How does a small protein hold on to the side of a helical bundle? The site here mixes greasy leucine, isoleucine and valine side chains with small residues and polar groups, so a binder has to cover nonpolar surface without stranding hydrogen-bonding groups or charges away from water. The target is a four-helix bundle protein from Candidatus Chloroploca, possibly one domain of a longer chain.

Target sequence: MQQWDVDVQRRTLVYANKILDVVDRLPNARSASILANQLGRSATSVMANHAESTRARSVAEKIAKQGLCLQELQESHAWLALLKLRTYCDVESCDELLKETDELIGLFVASIKRFTNQ

Starting design, a 78-residue minibinder: SDEREALMLRFLERAGAEPESREKIIKVFEEIAEKHGLPKEQYVPIFAATVAVLEGEEVITPEKFAEALEKILKLAKQ

Backbone model:
């Protein structure tokens, strides 16, 4: 396993765990419950899809799995922005996770560019 | 279909593609994907990967998008 894959896997695990901390602290409102389910699914899927990419048997499979990570990160960003707009989460926690979401997007963009030689 | 298109638009918006190019880029994607027999469940992930390759370009044109997409799809066949 490449050191990059190990480091990114650990980072997506920490990200998913921090997202779940936010989810656990959301207020007991119907809309908050909907957002909790959506965000929990999308953020943990980043971790799961990256794990699958580390076991990919081809470059094409790895690119596709990392594309799924980008899709889930983009969804997570939207849910976090909405949680912040609704003031359902602590602003500092939401801003930290929005920043980490953008950084993870950048990591997967750089990875995909490297595999496509562009 | 409408859900896939909405996701593709979000990727283009985030990448800074000009509004007037977005529909053309999606049409180009769908034409090339269909020609190559890409399964529908792979449309959004492959679209996202293609946009990722072009991120940082001053202008994302349908032509540049098509070139990047063809490269990715050739890798998938190998």

All structures and changes in binding described here are computed predictions, not measurements. Every swap is made in the binder, and each design is built on and compared with the best so far, the incumbent.

What does S21L/A48F do to the starting design? Predicted binding is improved, and both swaps are carried forward. In the binder's third helix, A48 only grazes target G67 and L70, whereas F48 lies against target L70, Q71 and Q74. Binder L7 and R10 also gain contacts with target Q74, while binder F11 loses target Q71. Position 21, in the second helix, makes no lasting contact before or after. The ring filling spare room is the likelier cause, though this design cannot separate the swaps.

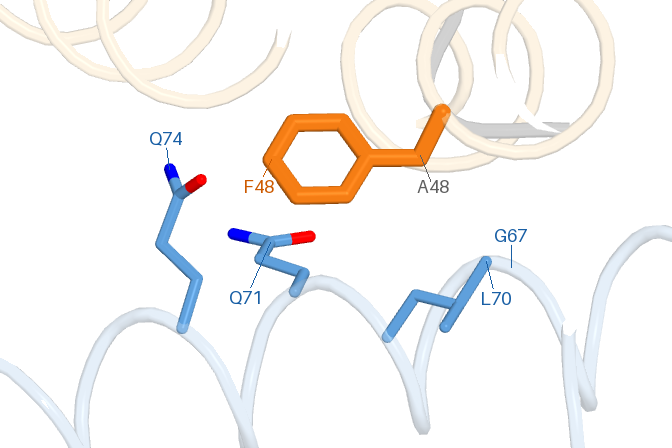
A48F beside target G67, L70, Q71 and Q74, with the old side chain in gray, the new one in orange and target residues in blue. In every panel, a dashed line is a polar contact in that particular model; the text follows the consensus of the predictions, so the two can differ.

How does A52V/L75E fare? It scores far below the incumbent, and the complex cannot be modelled with confidence. A52, in the third helix, rests on target V109 and I112, and L75, in the fourth, brushes target A60 and I63. Valine may crowd a close fit, or glutamate may bring charge to a nonpolar patch; either could be responsible.

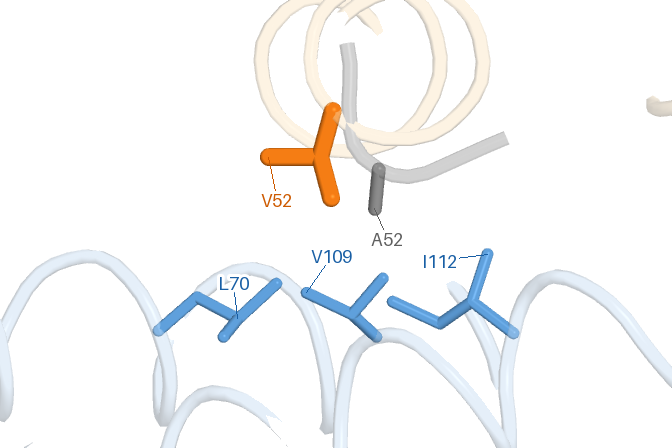
A52V with target L70, V109 and I112.

What about L7V, in the first helix? The predicted effect is strongly negative, with no reliable binding arrangement. L7 hydrogen-bonds to target Q74 through its backbone, which valine also has, so that contact does not explain the result. Valine's lower preference for helices may contribute.

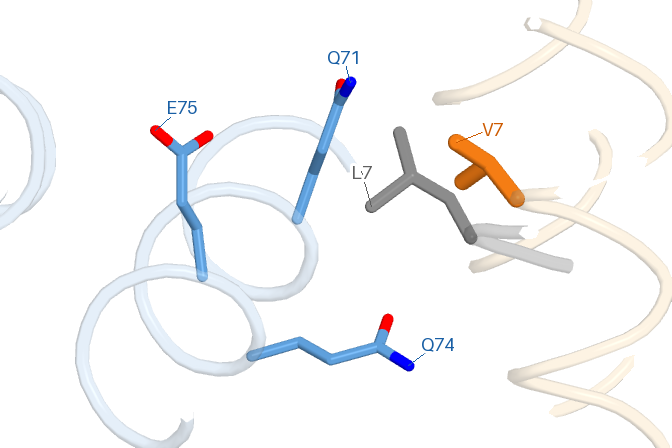
L7V near target Q71, Q74 and E75.

What happens with R10V, a turn further along? Predicted binding is essentially unchanged, and the incumbent stays. R10 lies against target Q74 and hydrogen-bonds to its backbone. Valine keeps the packing without the bond, suggesting that this bond adds little overall.

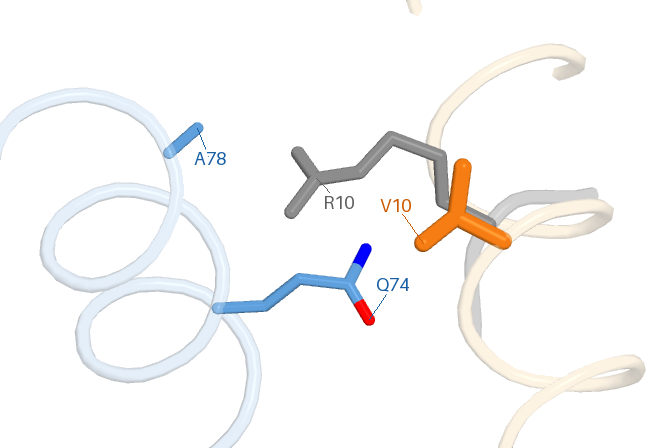
R10V with target Q74 and A78.

Where does P45H/A76W land? Far below the incumbent, with no dependable model of the complex. P45, in the third helix, sits on target G67 and L68, while A76, in the fourth, just reaches target A60. Both swaps put large rings where compact residues stood, so crowding is plausible at either position.

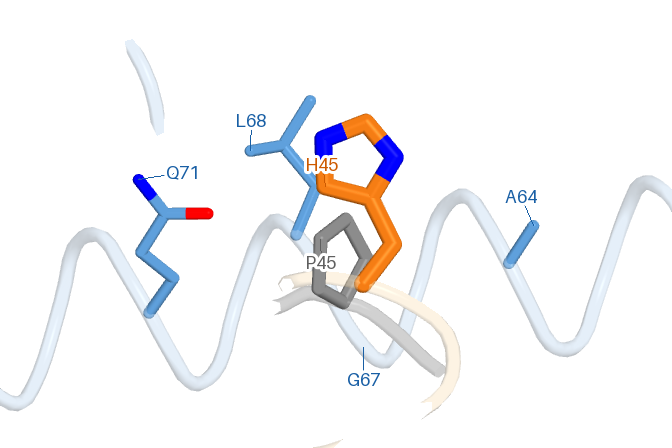
P45H with target A64, G67, L68 and Q71.

What follows from E55R, in the loop after the third helix? Predicted binding is sharply reduced, and the binder's placement becomes uncertain. E55 leans on target V109 and hydrogen-bonds through its backbone to target K113. Arginine brings a long, positive side chain near that lysine, which may be unfavorable.

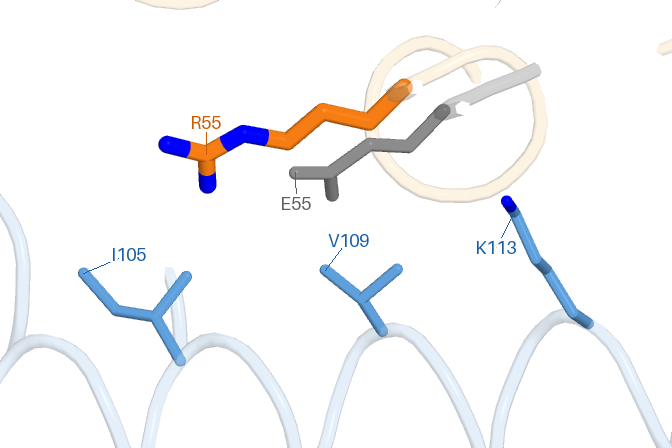
E55R near target I105, V109 and K113.

How does the fourth helix respond to I72E? The design scores far below the incumbent and yields no trustworthy complex. I72 presses against target T116. Glutamate presumably pays to shed water there, and it may also disturb the binder's own packing.

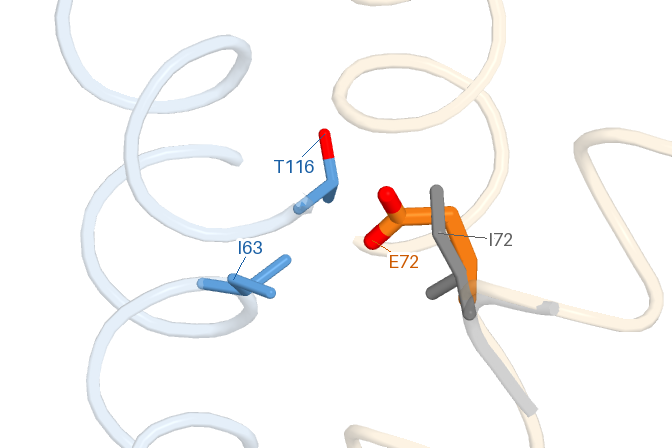
I72E, laid onto the earlier design's pose, with target I63 and T116.

And K71L, next door? The predicted effect is negative. K71 donates a hydrogen bond to the backbone of target T116, and leucine can only pack against that residue. Binder I72 also loses its contact with target T116, and binder R10 its bond to target Q74. The lysine's polar tip seems worth more here than added nonpolar surface.

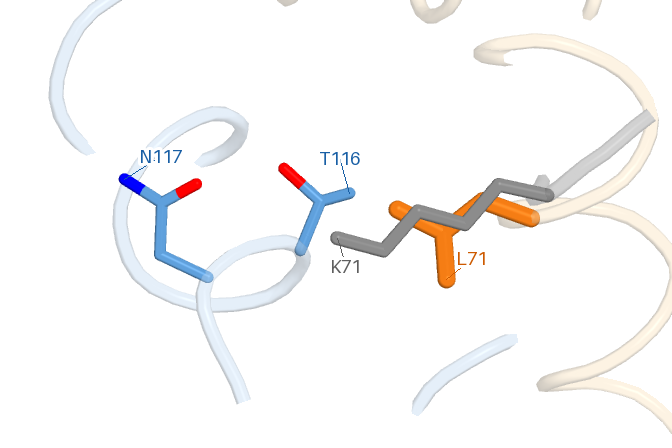
K71L with target T116 and N117.

What does P45E/V53D bring? A large drop in predicted binding, and no convincing arrangement of the two chains. In the third helix, P45 covers target G67 and L68, and V53 meets target T116 and Q118. Both nonpolar side chains become acids, which are costly to bury, but their separate effects are unknown.

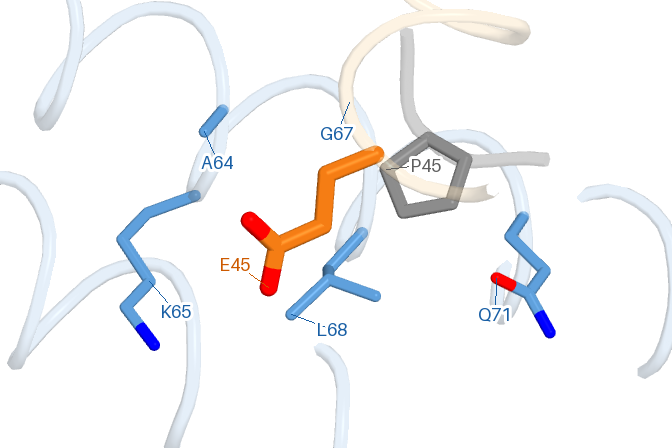
P45E with target A64, K65, G67, L68 and Q71.

Back in the loop, how does E55L compare? It scores far below the incumbent. Like glutamate, leucine touches target V109 and keeps the backbone bond to target K113, although elsewhere binder R10 loses its hold on target Q74. The local contacts do not account for so large a drop.

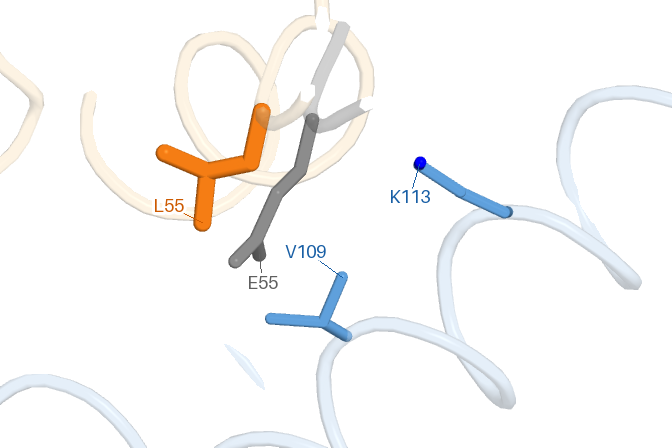
E55L with target V109 and K113.

What comes of L75I, an exchange of isomers in the fourth helix? Predicted binding is greatly reduced. Leucine skims target A60 and I63, whereas isoleucine settles on target V59 and T116. Binder P45 gains target A64, but binder L7 loses its backbone bond to target Q74. The different branching may shift how the binder sits, and the new contacts evidently do not compensate.

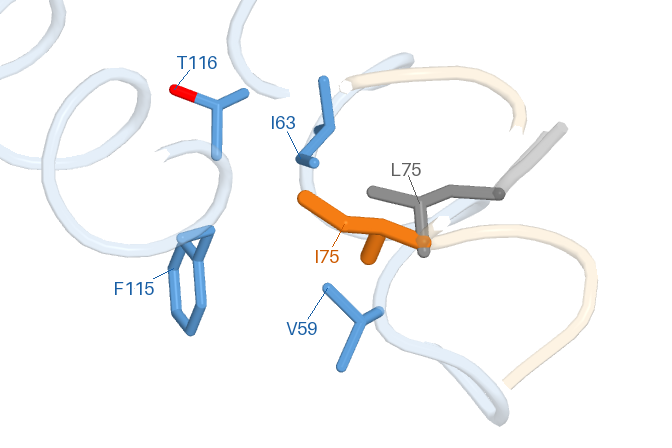
L75I with target V59, I63, F115 and T116.

What is the result of K71I? The predicted effect is strongly negative, leaving no credible model of the complex. Like leucine, isoleucine cannot supply the lysine's hydrogen bond to the backbone of target T116. Its branching close to the main chain may also suit the helix poorly, which could explain the larger loss.

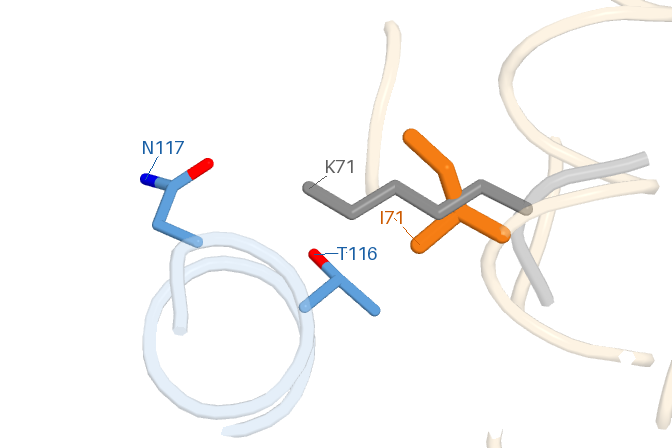
K71I with target T116 and N117.

How does R10Q perform? It scores above the incumbent and takes its place. Glutamine still packs on target Q74, but hydrogen-bonds to that residue's side chain, where arginine reached its backbone. Since valine roughly matched arginine, positive charge seems unnecessary here, and pairing one amide with another may offer a better fit.

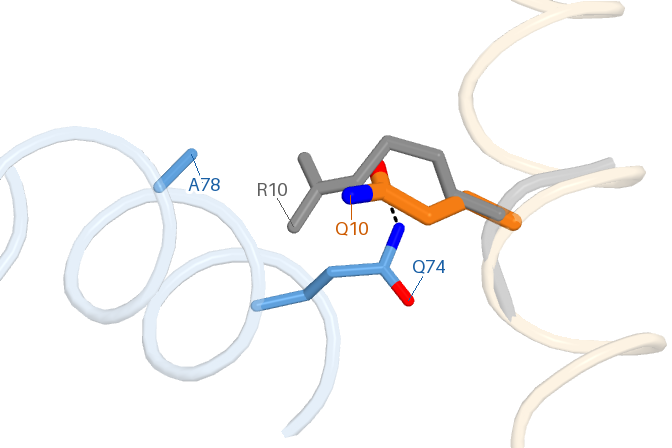
R10Q with target Q74 and A78.

What does F48V do in the third helix? Predicted binding is heavily reduced. Phenylalanine spans target L70, Q71 and Q74, while valine reaches only L70, and binder L7 and Q10 lose their contacts with target Q74 too. This single swap supports the idea that the large ring drove the earlier gain and helps position the first helix.

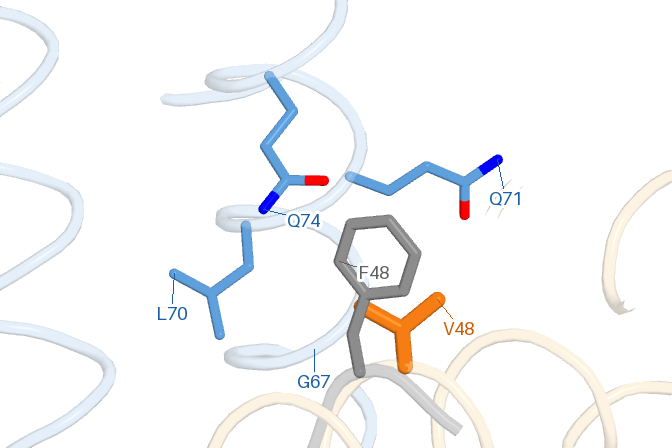
F48V with target G67, L70, Q71 and Q74.

What about E55I in the loop? The predicted effect is strongly positive, and this design becomes the incumbent. Isoleucine retains the contact with target V109 and the backbone bond to target K113. The changes lie in the binder's first helix: L7 now packs on target Q74 and E75, and R14 hydrogen-bonds to target Q74, while L7, Q10 and F11 lose their bonds to it. Greasiness alone cannot be the reason, since leucine makes the same local contacts and scores far lower. Isoleucine's branching next to the backbone may steady the loop, but the contacts do not establish this.

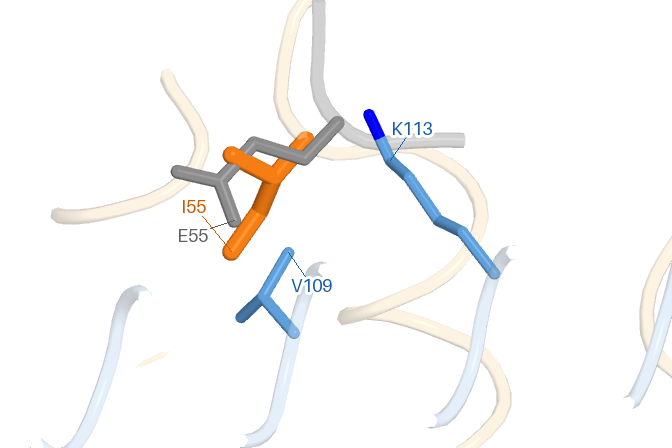
E55I with target V109 and K113.

Does D2E, at the start of the first helix, change anything? Predicted binding stays about the same, and the swap is not kept. Neither acid makes a persistent contact with the target, so an extra methylene has little to act on.

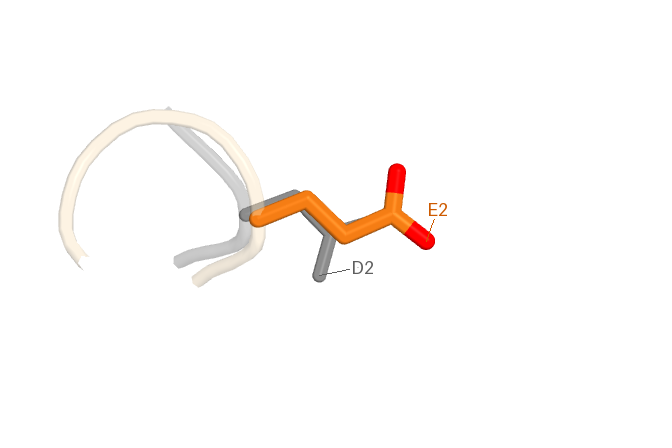
D2E, with no target residue close enough to be drawn.

The best design overall carries R10Q/S21L/A48F/E55I. It scores far above the starting design, and its interface is modelled with confidence.

Its sequence: SDEREALMLQFLERAGAEPELREKIIKVFEEIAEKHGLPKEQYVPIFFATVAVLIGEEVITPEKFAEALEKILKLAKQ

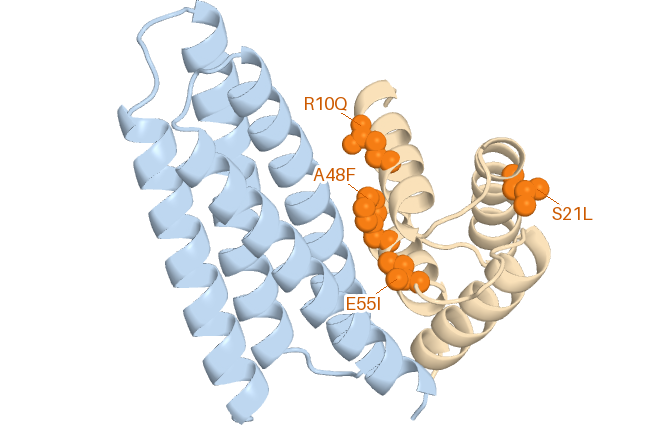
The whole final complex, with the target in pale blue, the binder in pale orange and the side chains that differ from the start as orange spheres.

What, then, does this target want from a binder? The predictions favor a large ring at binder position 48, spread over target G67, L70, Q71 and Q74. Beside it, binder L7, Q10, F11 and R14 gather around target Q74, with leucine preferred to valine at 7 and glutamine to arginine or valine at 10. Binder R14 also forms a salt bridge with target D102, though it is never varied.

Along the binder's third helix, the favored design keeps compact nonpolar residues: V44, P45 and I46 against target A64, L68 and Q71, and A49, A52 and V53 against target V109, I112 and T116. At the edges, the predictions favor isoleucine at binder position 55, next to target V109 and K113, and lysine at 71, whose tip can bond to target T116 and N117. They also favor keeping binder I72 and L75.

They argue against shrinking F48, making position 71 nonpolar, putting arginine or leucine at 55, or placing an acid at 72. Added bulk or charge at 45, 52, 53 and 76 is suspect too, although that evidence comes only from paired swaps. Leucine and isoleucine should not be treated as interchangeable here: at both 55 and 75, the choice between them makes a large difference to predicted binding.